Student: The target is a TonB C-terminal domain-containing protein from Chryseobacterium, possibly just one domain of it: MKKVCSAILLFIFNFYFSQQVERLKIIKEKYDAEIQNMESSYKDALTKASLRKRAKIALKKDNEISSLKLKRDQEYEKELQNMQSAYPISDSNLTAPKDERYILPEYPDGMDAFKKEIANNFNAESQGIQGKGTLQSIVIFIIEKDGSIITAKGFGENPTFNREAEIAVLLTQKKWQPATKDGIPQRARLRVPFTLKFD

The starting binder is a nanobody, numbered sequentially rather than by an antibody scheme: QVQLVESGGGVVQPGRSLRLSCAASGFTIGEYWTGWYRQAPGKQRELVASIGPSFSNIYYADSVKGRFTISRDNSKNTMYLQMNSLKPEDTAVYYCAKAELNDGFTLSPVWGQGTQVTVSS

Structure prediction before any mutation:
């Protein structure tokens, strides 16, 4: 009875977190489509307008797209808060001992593929983050036994950069090959220090 | 390997137009965030516009919204910046860049050589 109840709670927990990462991807797809529709709705007017009028129309379009992106980011923030409240992370949990029977998690097609997806997932507005020197966010994320990322938390001085790094990790598209010990899948924690340098 | 080559810069009068090109080699331009940066003398390099793999992935700095248009031709592996209604404050060296995370997870763009744009009467 105790083992059955524990397995049911673990299943509900894993299902819940799977649904939250899927919600982030659904939000992204929704707003990508709305932005595309907005671009298309202005296409004819921009083609026909004089150069001076075109600038005014383009500015109106760009402001409306910025408003859509703000709404998207608000929806992202709500899902991140729910996810992080449900599975709190601290940076003190990274001291698992090394064991030769433990195989680290691996991203399909390697870390270059993971880094490419993260770089592409960075919000365009995050490239406008202002500063001098460097910004760093230590992103800790949890890879479940099925290879899915169930939560991510960024630790750094800049809350906006933390959030952008968290979203960039969570929106990666492929399931990880999970960690194993003696061939048995394990939940794993990964710690990745993201850095942005200002020139 | 990875290479970005800018062209199309020049000297023009205020209110005129220029079109910059960024020819990419060593990677498929439509698979990455790429963008245009500029650096005026004595100023920090600033992002002007960027374009990513999906339709929602276009960004313009406020100072150029409505005047500049970023685009990409995947068949030519080339990115463009159409600059209309140019102002003297648009005078800068313009660089194209590819977004990249290096082995240390540092967002460190790969840069082209730059092309000078000068807007003066």
């Amino acid at each position: 009875m105790k083992k059955v109840c524990s397995a049911i709670l673990l299943f509900i927990f894993n299902f819940y977190f799977s649904q939250q990462v899927e919600r982030l991807k659904i939000i992204k797809e929704k707003y990508d489509a709305e932005i595309q529709n907005m671009e298309s709705s202005y296409k004819d007017a921009l083609t026909k307008a004089s150069l001076r009028k075109r600038a005014k129309i383009a500015l109106k379009k760009d402001n409306e797209i910025s408003s859509l992106k703000l709404k998207r980011d608000q929806e992202y923030e709500k899902e991140l808060q729910n996810m992080q409240s449900a599975y709190p992370i601290s940076d003190s949990n990274l001291t698992a001992p090394k064991d030769e029977r433990y195989i680290l998690p691996e991203y399909p097609d390697g870390m270059d593929a993971f880094k490419k997806e993260i770089a592409n997932n960075f919000n365009a507005e995050s490239q406008g983050i202002q500063g001098k020197g460097t910004l760093q966010s230590i992103v800790i994320f949890i890879i479940e036994k099925d290879g899915s990322i169930i939560t991510a938390k960024g630790f750094g001085e800049n809350p906006t950069f933390n959030r952008e790094a968290e979203i960039a990790v969570l929106l990666t598209q492929k399931k990880w090959q999970p960690a194993t010990k003696d061939g048995i899948p394990q939940r794993a924690r990964l710690r990745v220090p993201f850095t942005l340098k200002f020139d | 390997q990875v290479q970005l080559v800018e062209s199309g810069g020049g000297v023009v009068q205020p209110g005129r137009s220029l079109r910059l090109s960024c020819a990419a080699s060593g990677f498929t331009i439509g698979e990455y965030w790429t963008g245009w940066y500029r650096q005026a003398p004595g100023k920090q390099r600033e992002l002007v516009a960027s374009i990513g793999p999906s339709f929602s992935n276009i960004y313009y700095a406020d100072s150029v919204k409505g005047r500049f248009t970023i685009s990409r031709d995947n068949s030519k592996n080339t990115m463009y910046l159409q600059m209309n209604s140019l102002k003297p404050e648009d005078t800068a060296v313009y660089y194209c860049a590819k977004a990249e995370l290096n082995d240390g997870f540092t967002l460190s763009p790969v840069w082209g050589q730059g092309t000078q744009v000068t807007v003066s009467s």

Where do they meet?

Tutor: The binder's CDR3 sets L101, F105 and L107 against the target helix around K115 and the strand around F194. CDR1 meets target K116 and N120, while CDR2 reaches target D32, K69 and E125. Every structure and effect on binding here comes from computation, not experiment.

Student: Is a design with F to H at position 55 predicted to outperform the starting sequence?

Tutor: No, they perform alike. In CDR2, F55 has no steady target contact, and histidine only grazes target E39, which may explain the indifference. The start remains the parent sequence, on which mutations are made.

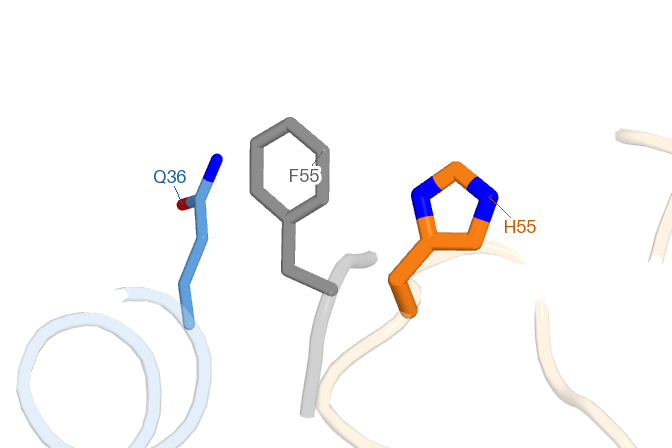
F to H at position 55 near target Q36, with the old side chain gray, the new one orange and target residues blue. Only one of the repeated predictions is pictured each time, with dashes for its possible hydrogen bonds; the text follows the consensus of the predictions, so the two can differ.

Student: Does predicted binding survive Y to A at position 32, S to T at 56 and F to R at 105?

Tutor: No, it weakens sharply. In the parent sequence, Y32 rests on target K116, S56 hydrogen-bonds to target D32, and F105 lies among target M111, F114, V192 and F194. Arginine probably suits that greasy patch poorly, but the design has no reliable placement, and no mutation is isolated.

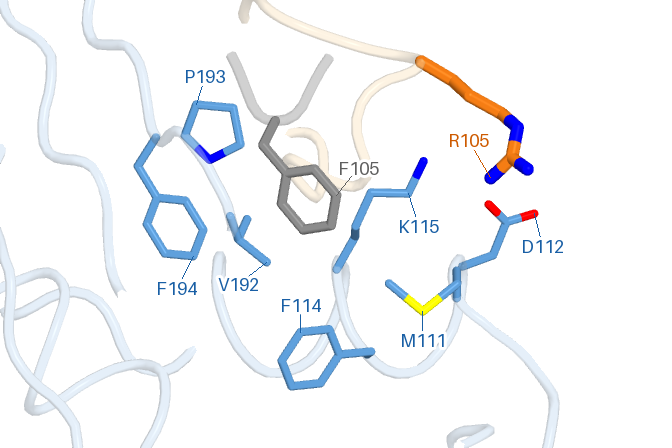
F to R at position 105, overlaid on the parent's pose, with target M111, F114 and F194.

Student: Is modelled binding preserved with L to S at position 101?

Tutor: No, it's greatly reduced. L101 sits against target K115, I118 and F194. The serine version cannot be positioned with confidence, but a small polar side chain presumably leaves that nonpolar surface uncovered.

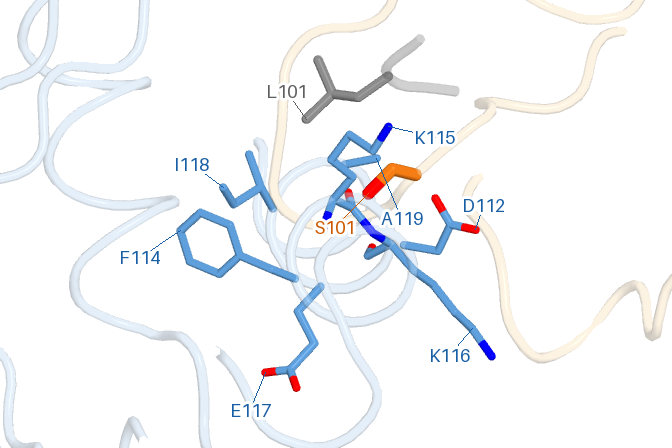
L to S at position 101, overlaid on the parent's pose, with target K115 and I118.

Student: Does F to W at position 105 bring stronger predicted binding?

Tutor: Yes, it does. Tryptophan keeps phenylalanine's contacts, including the backbone hydrogen bond with target T195, and also reaches target P193. The larger ring probably fills the patch better, though contacts shift elsewhere too. This design becomes the parent sequence.

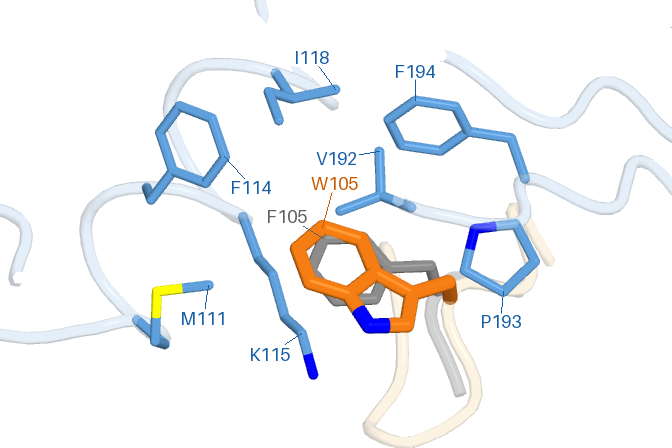
F to W at position 105, with target M111, F114, P193 and F194.

Student: Take Y to E at position 32, Y to K at 59, N to T at 102 and L to G at 107. Is that expected to outperform the parent sequence?

Tutor: No, it underperforms badly, with no dependable pose. Glycine removes the side chain that covers target A119, F122, F161 and L196, a plausible cost. Yet the other mutations alter residues touching target K116, Q127 and K115, so blame may be shared.

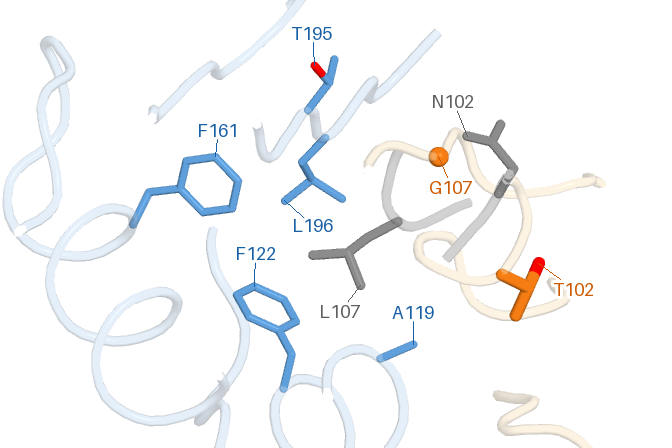
L to G at position 107 and N to T at 102, with target F122, F161 and L196.

Student: Does modelled binding stay intact with E to H at position 31, S to R at 56 and L to D at 107?

Tutor: No, it falls steeply, and the new contacts are uncertain. Histidine gives up the charge behind E31's salt bridge to target K116, while aspartate brings a charge to the hydrophobic surface at target F122 and L196. Either could hurt.

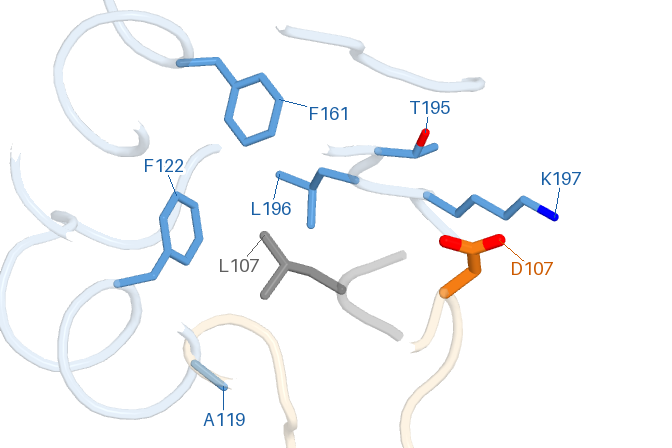
L to D at position 107, overlaid on the parent's pose, with target F122, F161 and L196.

Student: Is predicted binding preserved with E to D at position 31, Y to W at 32 and G to L at 104?

Tutor: No, it's reduced. D31 keeps the backbone hydrogen bond to target N120 but loses the salt bridge to K116, perhaps because aspartate is shorter. W32 still leans on target K116, and L104, like glycine, only brushes target P193. The lost bridge is a reasonable suspect, though not isolated.

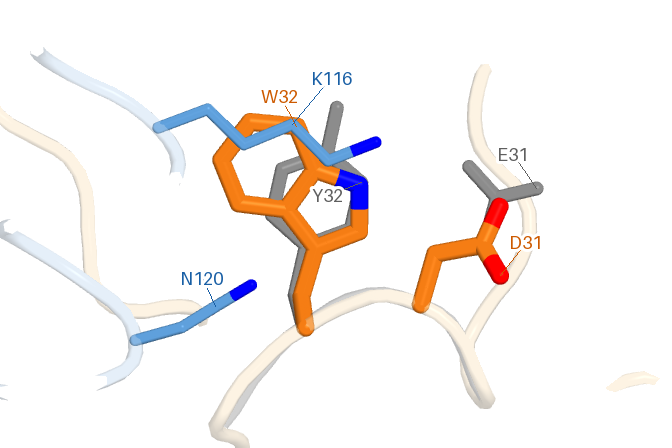
E to D at position 31 and Y to W at 32, with target K116 and N120.

Student: Do E to F at position 31, Y to V at 32, P to H at 53 and G to F at 104 strengthen computed binding?

Tutor: No, it weakens greatly. Binder E31, Y32 and P53 normally engage target K116 and N120, and phenylalanine cannot form a salt bridge. Without a trustworthy model of this complex, the cause stays open.

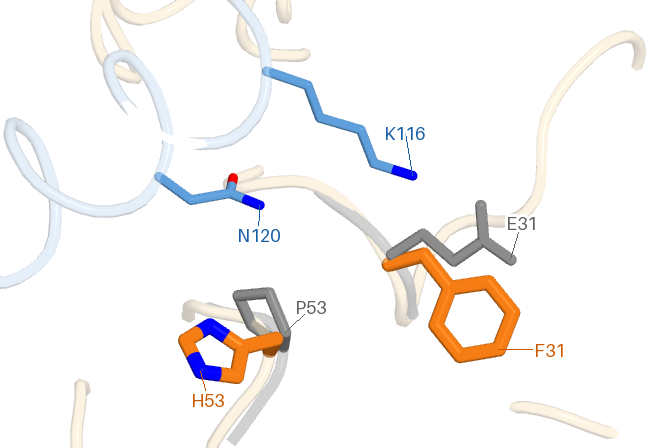
E to F at position 31 and P to H at 53, overlaid on the parent's pose, with target K116 and N120.

Student: Is W to Y at position 105 predicted to outperform the parent sequence?

Tutor: No, it underperforms. Tyrosine keeps the backbone bond with target T195 but loses touch with M111 and P193, and binder N102 and D103 lose their backbone bonds to target K115. A smaller, more polar ring seems to seat the loop less well.

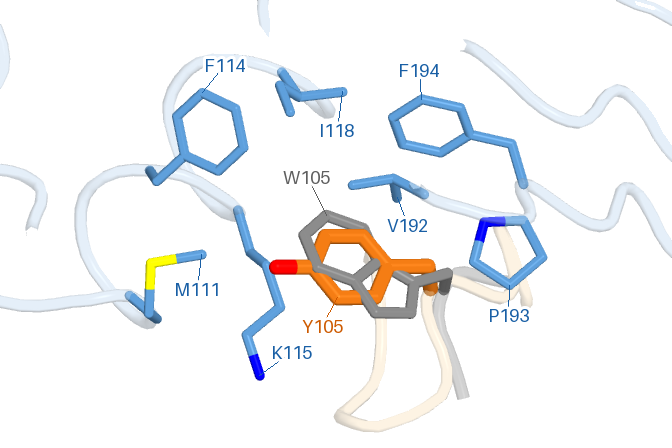
W to Y at position 105, with target M111, K115 and P193.

Student: Does modelled binding survive P to V at position 53, F to H at 55, T to I at 106 and P to L at 109?

Tutor: Yes, and it improves. V53 touches target N120 as proline does, H55 skims target E39, I106 keeps target K197 but loses T195, and L109 has no steady partner. Those contacts hardly explain the gain, although binder L47 and S50 now engage target E125. All four mutations enter the parent sequence.

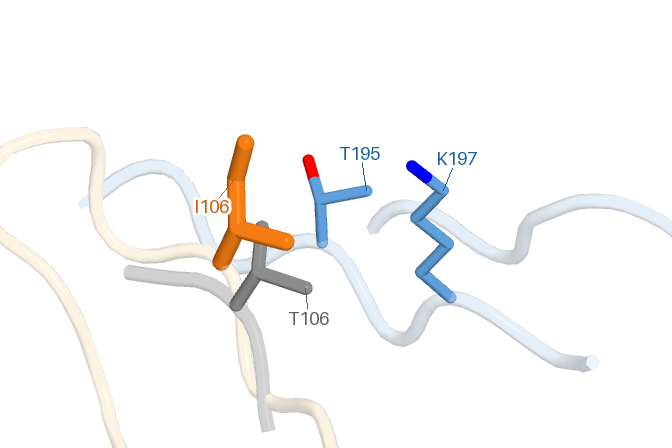
T to I at position 106, with target T195 and K197.

Student: With I to V at position 29, W to L at 33 and N to D at 102, is the design expected to outperform its parent?

Tutor: No, they perform alike, so the parent stays. Position 29 makes no steady target contact. Positions 33 and 102 keep their hydrogen bonds to target N120 and K115, probably because these use the binder's backbone.

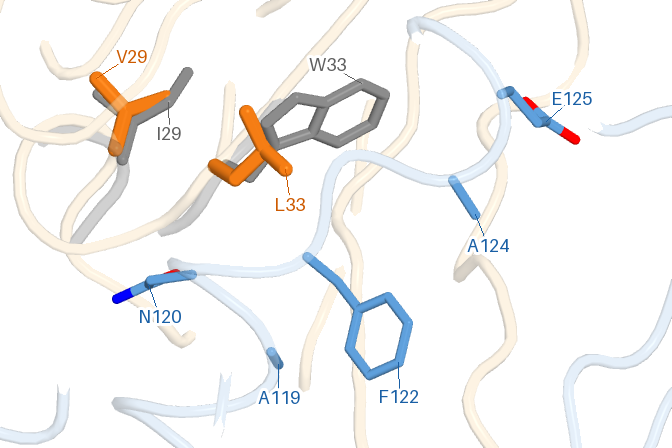
W to L at position 33 and I to V at 29, with target N120 and A124.

Student: Does predicted binding survive W to L at position 33 alone?

Tutor: Yes, intact, though without a gain to carry forward. Leucine loses the packing against target A124 and retains the backbone bond to N120, suggesting that the large ring is dispensable here.

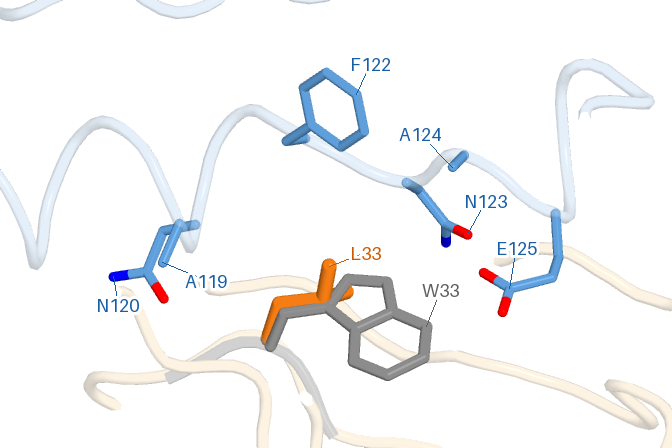
W to L at position 33, with target N120, N123 and A124.

Student: Is computed binding preserved with Y to R at position 32, S to Y at 56, E to L at 100 and L to F at 107?

Tutor: No, it's much reduced, and no convincing arrangement emerges. Phenylalanine is hydrophobic but may not fit where leucine meets target A119, F122 and L196. R32 could also repel target K116. These effects cannot be separated.

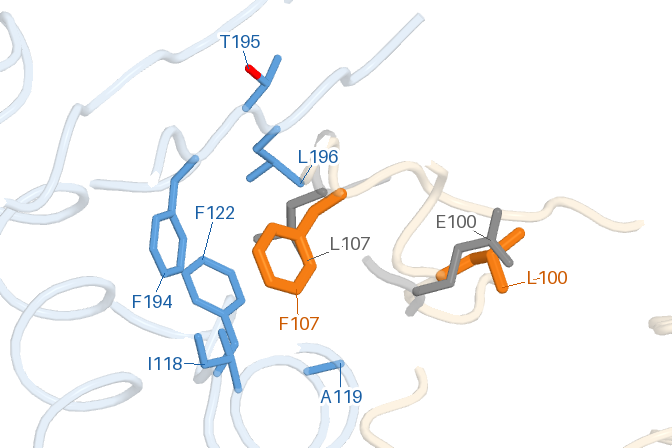
L to F at position 107 and E to L at 100, with target A119, F122 and L196.

Student: Does I to T at position 106 bring stronger predicted binding?

Tutor: No, it matches the parent sequence, which keeps I106. Isoleucine rests on target K197 and threonine on target T195, so either branched side chain seems acceptable along this strand.

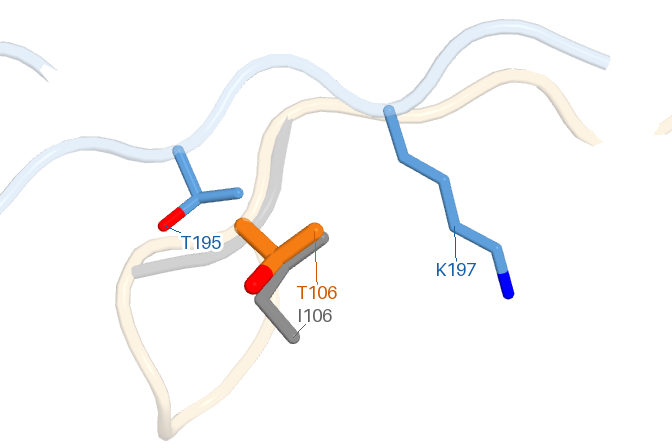
I to T at position 106, with target T195 and K197.

Student: Is S to F at position 56 predicted to outperform the parent sequence?

Tutor: No, they come out about level, and S56 stays. Serine contacts target D32 and I35, whereas phenylalanine contacts D32 and Q36. There appears to be room for a ring but little reward.

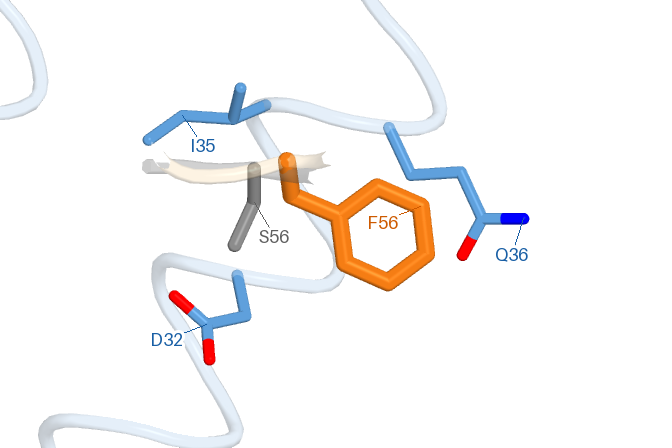
S to F at position 56, with target D32, I35 and Q36.

Student: Does modelled binding survive W to L at position 33, I to T at 106 and L to P at 109?

Tutor: Yes, and it improves, making this the parent sequence. L33 trades target A124 for N123, and T106 touches target T195 as well as K197. Position 109 still lacks a steady contact, though proline might stiffen the loop. The first two mutations are neutral singly and the third is not isolated, so credit goes to the combination.

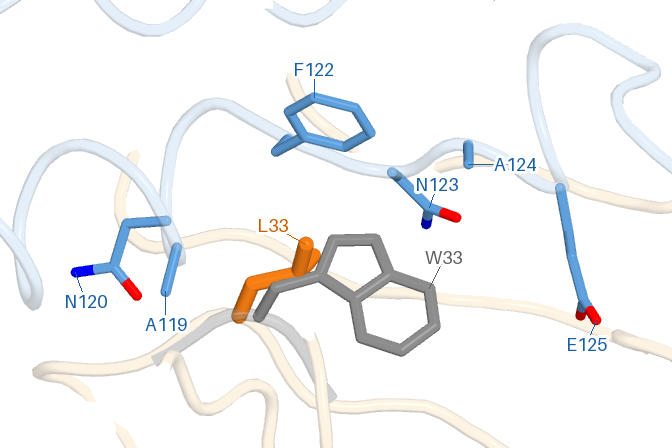
W to L at position 33, with target N120, N123 and A124.

Student: Is predicted binding preserved with H to P at position 55, N to D at 57 and A to L at 99?

Tutor: No, it's sharply reduced. N57 only grazes target N120, whereas D57 engages target N123 and A124 but lies near the negative E125. L99 reaches target Q127, and binder L47 leaves target E125 and S126. Charge repulsion may contribute, as may proline reshaping CDR2 despite making no steady contact.

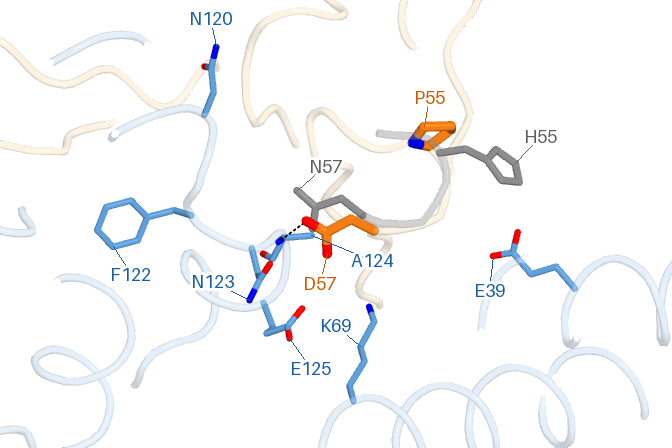
N to D at position 57 and H to P at 55, with target N123, A124 and E125.

Student: Which design ranks highest overall?

Tutor: The one carrying W to L at position 33, P to V at 53, F to H at 55 and F to W at 105. Its interface is confidently modelled, and its predicted binding is far better than the start's: QVQLVESGGGVVQPGRSLRLSCAASGFTIGEYLTGWYRQAPGKQRELVASIGVSHSNIYYADSVKGRFTISRDNSKNTMYLQMNSLKPEDTAVYYCAKAELNDGWTLSPVWGQGTQVTVSS

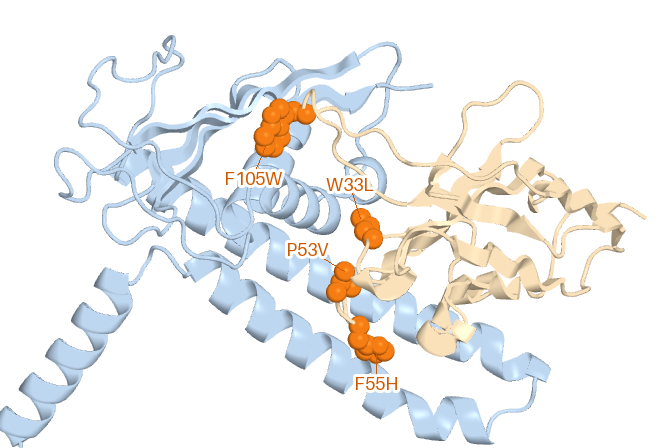
The whole complex, with the target pale blue, the binder pale orange and side chains that differ from the start as orange spheres.

Student: What does this target want from a binder?

Tutor: The predictions favor a hydrophobic CDR3 face whose backbone pairs with target T195. The clearest evidence supports leucine at 101, against target I118 and F194, and tryptophan at 105, spanning target M111 and P193. They also favor keeping L107 against target F122 and L196, and E31 and Y32 beside target K116, though that rests on combined mutations.

Binder positions 33, 55, 56 and 106 tolerate some variety. The predictions argue against a small polar residue at 101 or a smaller ring at 105 and, more tentatively, against charges in the hydrophobic patches or an acidic side chain beside target E125.